A binder for the tetracyclin repressor-like C-terminal domain-containing protein of Kribbella faces a mixed surface. Hydrophobic helix side chains lie among charged ones, beside a loop rich in acidic residues and proline, so the binder must cover nonpolar atoms without stranding polar groups.

Target sequence: MTPDHPTDQNAVRNLDSPRQLADWAQTLVAHHKRQLASPAPSPRPAGIDDSSSASLHRTWDDLSAGFVSLQHKNLLVDGADPAVLATAFMAALQGGYLLSAIARHTGPLEIAVEMALRQVARSLTDEPPRPHDRSHR

Starting nanobody: QVQLVESGGGLVQPGGRLRLSCAASGFTSDIIKMQWYRQSPGTERELVAAIEMFVTLTDYGDSVKGRFTISRDNAKTTVYLEMNSLKPEDTATYYCSALVGRERYWGRGTQVTVSS

Numbering runs sequentially along each chain, not by an antibody scheme. All structures and binding changes here are computed predictions, not laboratory measurements. Each mutant carries substitutions in the template, the best nanobody so far.

The first mutant changes valine 55 to tyrosine in CDR2 and arginine 102 to serine in CDR3. Val55 rests against target Glu114, Leu117 and Arg118, while Arg102 touches target Asn74, Thr125 and Pro129 and hydrogen-bonds to the backbone of Glu127 and Pro128. Introduced into this binder, the pair is a large setback for predicted binding. No reliable complex emerges, and the two effects cannot be separated.

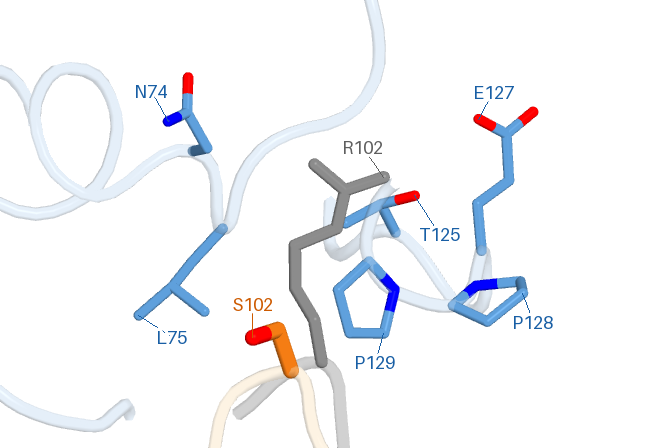
Arginine 102 to serine, overlaid on the template pose near target Asn74, Glu127 and Pro128, with the old side chain gray, the new one orange and target residues blue. Dashes in these pictures mark polar contacts in a single prediction; the text follows the consensus of the predictions, so the two can differ.

Valine 55 to phenylalanine alters only the side chain facing target Glu114, Leu117 and Arg118. Relative to the template, it is predicted to be highly detrimental to binding. The nanobody again has no dependable placement, suggesting too little room for a ring against this helix.

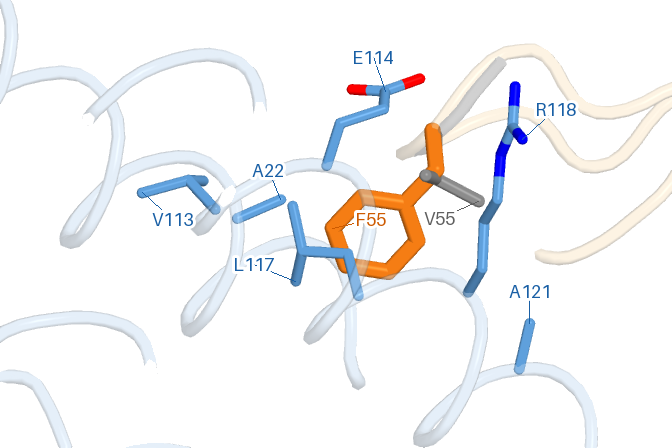
Valine 55 to phenylalanine, overlaid on the template pose beside target Glu114, Leu117 and Arg118.

In CDR1, isoleucine 32 to valine shortens a side chain lying against target Pro18. Modelled binding afterward is about the same, and the template stays. Valine still reaches Pro18, so the extra carbon seems dispensable. Binder Met53 also gains a backbone hydrogen bond to target Arg19.

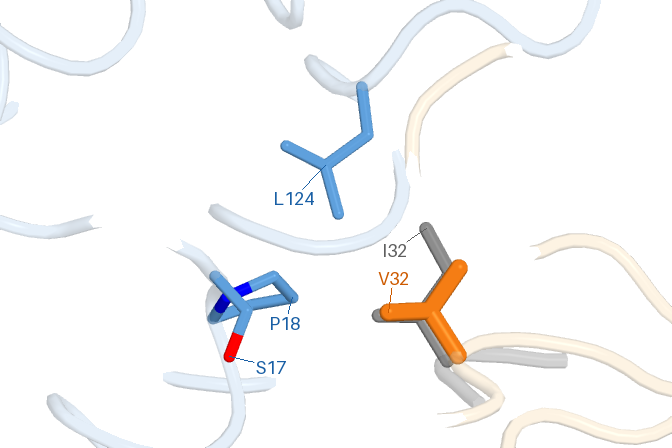
Isoleucine 32 to valine near target Ser17, Pro18 and Leu124.

Glutamate 52 to aspartate shortens a CDR2 residue that contacts target Ala121. In this binder, it is a setback for predicted binding. Aspartate only grazes Ala121, and binder Arg102 loses its hydrogen bonds to the target backbone, although the Met53 bond reappears. With charge unchanged, reach probably matters.

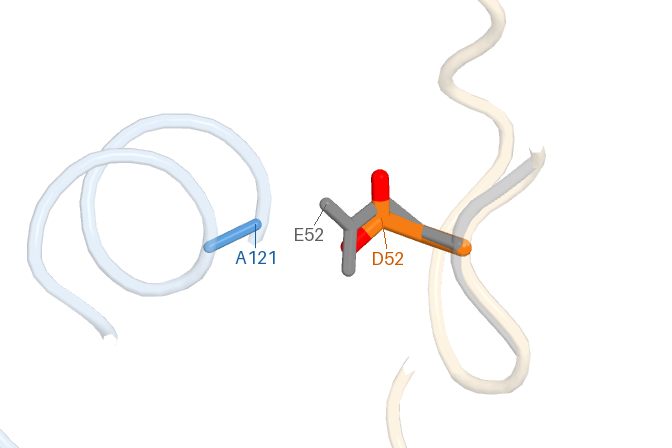
Glutamate 52 to aspartate beside target Ala121, with the template overlaid on the new pose.

The next mutant combines serine 29 to aspartate in CDR1 with leucine 99 to arginine in CDR3. Ser29 has no consistent partner, whereas Leu99 leans on target Asp126. The pair is expected to be detrimental to binding relative to the template. Asp29 remains unengaged and Arg99 hydrogen-bonds to the backbone of target Thr125, but binder Arg102 loses its hold on Thr125, Glu127 and Pro128. The arginines may compete for this loop.

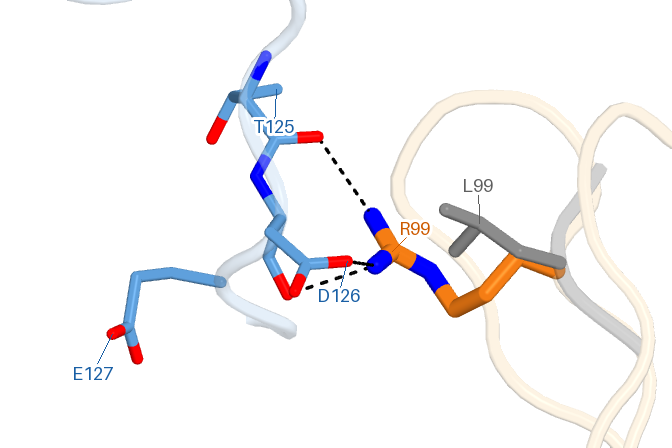
Leucine 99 to arginine near target Thr125, Asp126 and Glu127.

Aspartate 30 to tyrosine in CDR1 accompanies leucine 57 to aspartate in CDR2. Asp30 hydrogen-bonds to target Ser17 and touches Arg19, while Leu57 brushes target Arg118, Ala121 and Arg122. Predicted binding after these substitutions is much weaker. No convincing complex is available to show which is responsible.

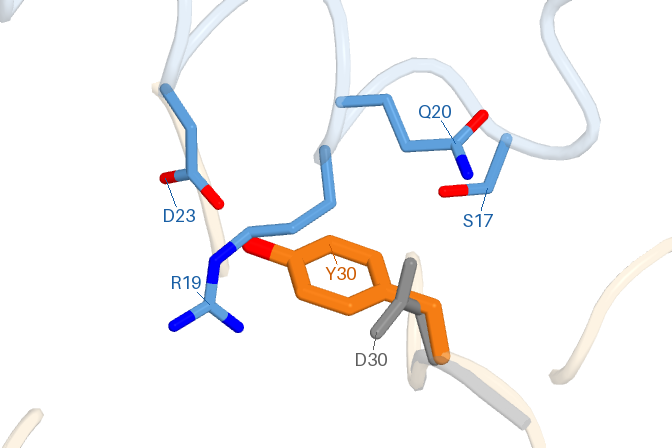
Aspartate 30 to tyrosine, overlaid on the template pose near target Ser17 and Arg19.

Lysine 33 to tyrosine replaces the CDR1 residue that forms a salt bridge with target Asp126. Introduced here, it is a major setback for computed binding. The binding mode becomes uncertain, plausibly because a bulky neutral ring cannot replace the charge pair.

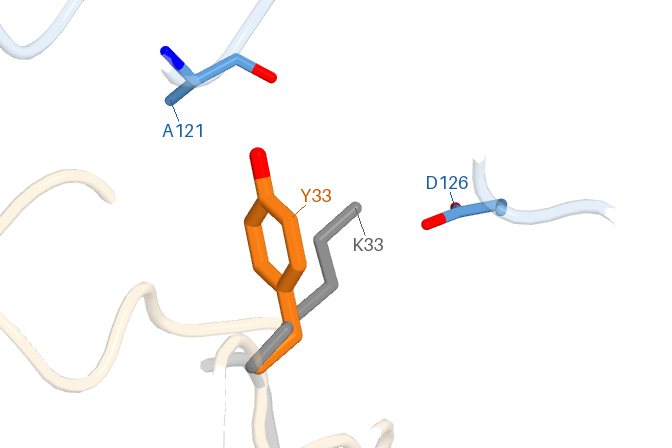
Lysine 33 to tyrosine, overlaid on the template pose near target Ala121 and Asp126.

Still on the starting nanobody, glutamate 52 to tyrosine is paired with arginine 104 to tyrosine in CDR3. Glu52 contacts target Ala121, and Arg104 just reaches target Asp126. The pair is predicted to benefit binding, and this mutant becomes the template.

Tyr52 keeps the Ala121 contact, while Tyr104 lies along target Glu127, Pro128 and Pro129 and hydrogen-bonds to the Thr125 backbone. The nanobody shifts, its Asp59 forming a salt bridge with target Arg122 and its Arg102 moving from target Asn74 and Thr125 to Lys73. Aromatic rings pack well against proline, which may explain the gain, but neither tyrosine is tested alone.

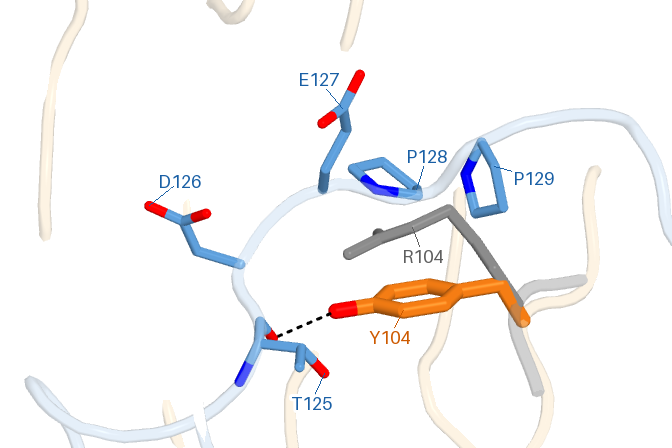
Arginine 104 to tyrosine along target Thr125 to Pro129, with the earlier binder overlaid on the new pose.

Threonine 56 to aspartate changes a CDR2 residue with backbone hydrogen bonds to target Glu114 and Arg118 and a side-chain bond to Glu114. Modelled binding afterward is stronger, so the substitution is carried forward. The backbone bonds persist, but the side-chain bond gives way to an acid close to the acidic Glu114. These contacts do not explain the gain.

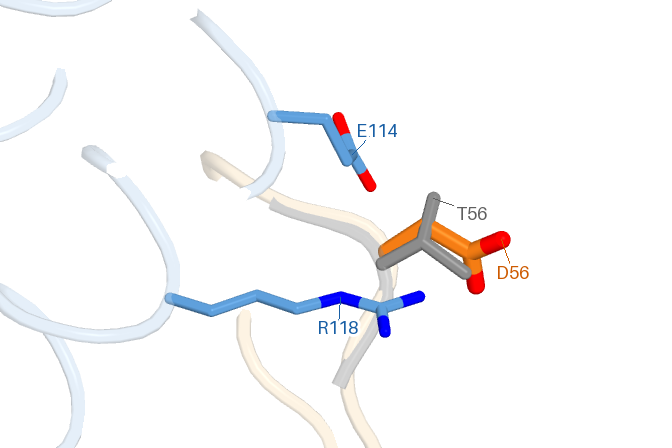
Threonine 56 to aspartate beside target Glu114 and Arg118.

Tyrosine 52 to lysine comes with arginine 102 to lysine. Tyr52 touches target Ala121, and Arg102 sits against the similarly charged target Lys73. In this template, the pair is a severe setback for predicted binding. No trustworthy pose results. A positive charge may suit the Ala121 surface poorly, though either lysine could be responsible.

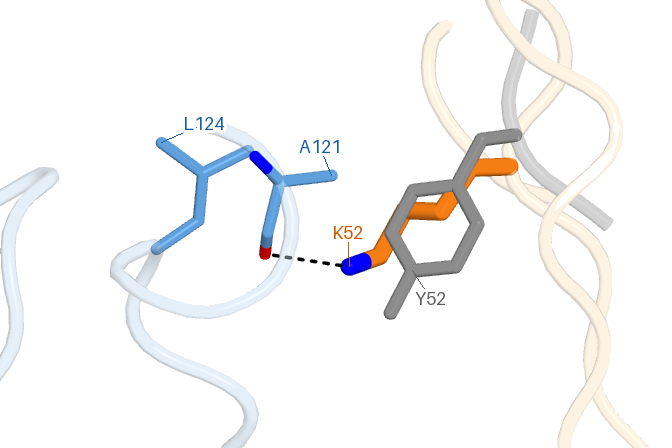
Tyrosine 52 to lysine near target Ala121 and Leu124.

Another mutant joins aspartate 56 to threonine with leucine 99 to arginine. Asp56 makes backbone bonds to target Glu114 and Arg118, and Leu99 now rests on target Leu75. Relative to the template, the combination is expected to benefit binding, and both substitutions are kept.

Thr56 regains its side-chain bond to Glu114, and Arg99 hydrogen-bonds to the backbone and side chain of target Thr125. Binder Lys33 recovers its bridge to target Asp126 and binder Arg102 returns to target Asn74, although binder Asp30 loses a bridge to target Arg19. Since threonine previously fared worse than aspartate, Arg99 is the likelier contributor. Its earlier, poorer showing came alongside Asp29 and without the tyrosines, so context may matter.

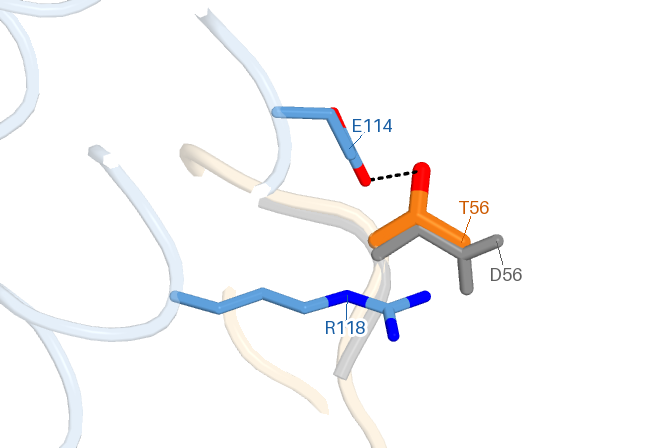
Aspartate 56 to threonine beside target Glu114 and Arg118.

Aspartate 30 to glutamine is combined with aspartate 59 to glutamate in CDR2. Asp30 engages target Ser17 and Arg19, while Asp59 pairs with target Arg122. Computed binding after these substitutions is weaker. Gln30 only skims its partners and Glu59 loses the salt bridge. New backbone bonds from CDR1 to Arg19 apparently fail to compensate for contacts suited to the shorter side chains.

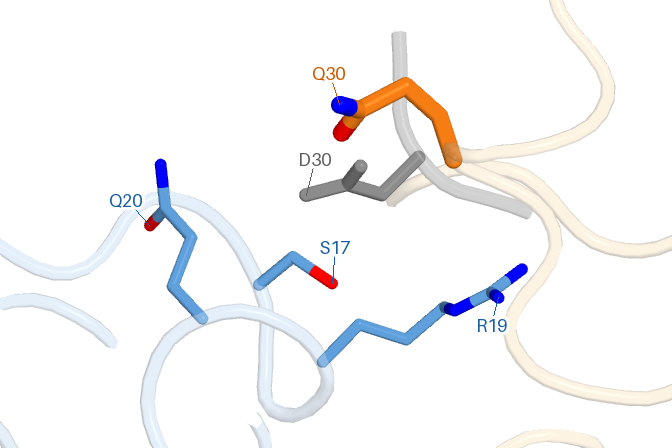
Aspartate 30 to glutamine near target Ser17, Arg19 and Gln20.

Isoleucine 32 to phenylalanine accompanies tyrosine 104 to serine. Ile32 touches target Pro18, and Tyr104 covers target Glu127 to Pro129. Introduced together, they are a setback for predicted binding. Phe32 additionally reaches target Leu75 and Leu124, while Ser104 hydrogen-bonds to Glu127 but leaves the prolines. The nanobody shifts and loses its bonds to target Ser17 and Asp126. Either the added ring or the missing one could cause this.

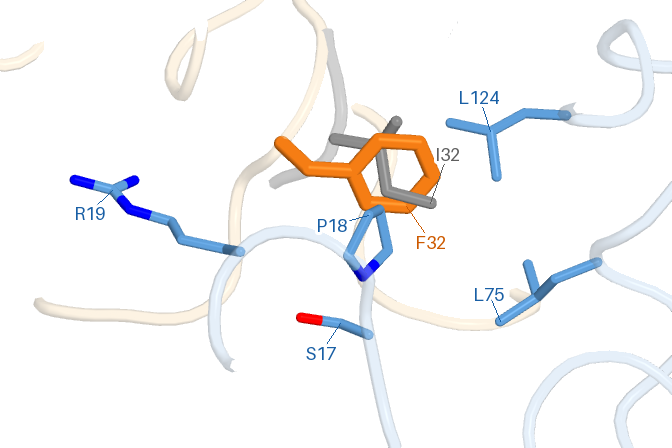
Isoleucine 32 to phenylalanine among target Pro18, Leu75 and Leu124.

Arginine 99 to proline replaces the hydrogen-bonding partner of target Thr125. It is predicted to be strongly detrimental to binding relative to the template. Pro99 rests on target Asp126, which also gains a hydrogen bond from binder Tyr52. Proline cannot donate a bond to Thr125, but neither could the leucine side chain of earlier templates, so backbone restriction in CDR3 may add to the cost.

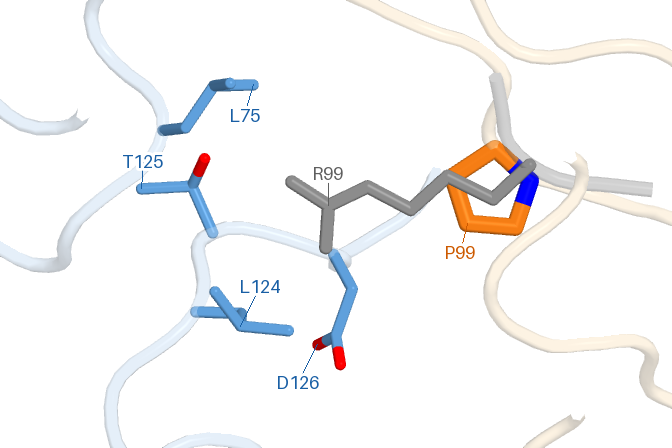
Arginine 99 to proline near target Leu75, Thr125 and Asp126.

Phenylalanine 54 to glycine changes a CDR2 residue seated among target Pro18, Arg19, Ala22, Leu117, Ala121 and Leu124. Predicted binding afterward is far weaker. The nanobody finds no reliable position, probably because glycine leaves this largely hydrophobic patch between helices uncovered and loosens the loop.

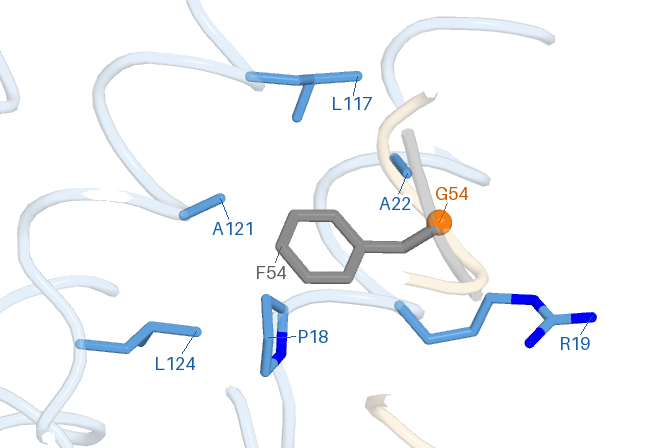
Phenylalanine 54 to glycine, overlaid on the template pose among target Pro18, Ala22, Leu117 and Leu124.

Valine 55 to alanine is paired with glycine 101 to leucine in CDR3. Val55 contacts target Glu114, Leu117 and Arg118, while Gly101 grazes target Leu75. In this binder, the pair is a setback for modelled binding. Ala55 retains only Leu117, Leu101 makes merely glancing contacts, and binder Phe54 loses target Ala22 and Leu117. Valine may help seat the neighboring ring, though this mutant does not isolate that effect.

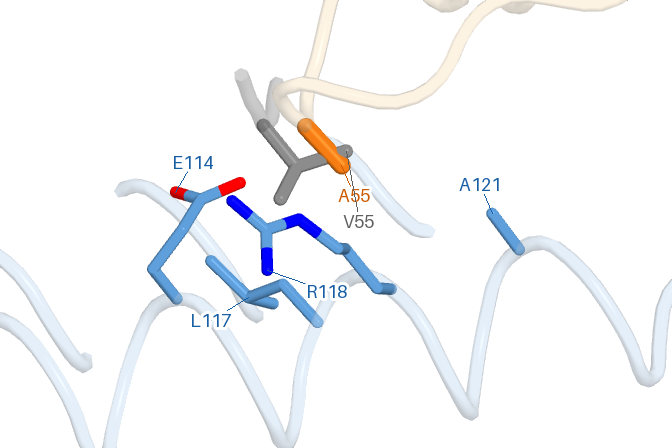
Valine 55 to alanine beside target Glu114, Leu117 and Arg118.

The best design overall carries glutamate 52 to tyrosine, leucine 99 to arginine and arginine 104 to tyrosine. Its interface is confidently modelled, and its predicted binding is far better than that of the starting nanobody.

Final sequence: QVQLVESGGGLVQPGGRLRLSCAASGFTSDIIKMQWYRQSPGTERELVAAIYMFVTLTDYGDSVKGRFTISRDNAKTTVYLEMNSLKPEDTATYYCSARVGREYYWGRGTQVTVSS

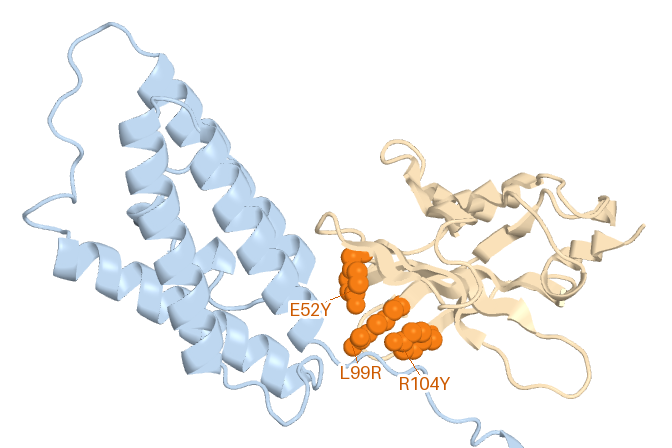
The whole final complex, with the target pale blue, the binder pale orange and side chains that differ from the start as orange spheres.

Against this target, the predictions favor a hydrophobic center in CDR2, with aromatic Phe54 between the helices and compact Val55 beside it. They also favor, as a pair, binder Tyr52 against target Ala121 and binder Tyr104 along the target's proline-rich loop. Around these, they favor matched polar partners: binder Lys33 with target Asp126, binder Asp59 with target Arg122, binder Asp30 with target Ser17 and, in the tyrosine-bearing design, binder Arg99 with target Thr125. Binder position 56 keeps its backbone bonds with either threonine or aspartate, and position 32 accepts isoleucine or valine.

The clearest changes to avoid in the binder are a ring at 55, loss of the ring at 54, tyrosine in place of Lys33, proline at 99 and, less severely, aspartate at 52. In these predictions, a new contact often fails to repay the loss of established ones.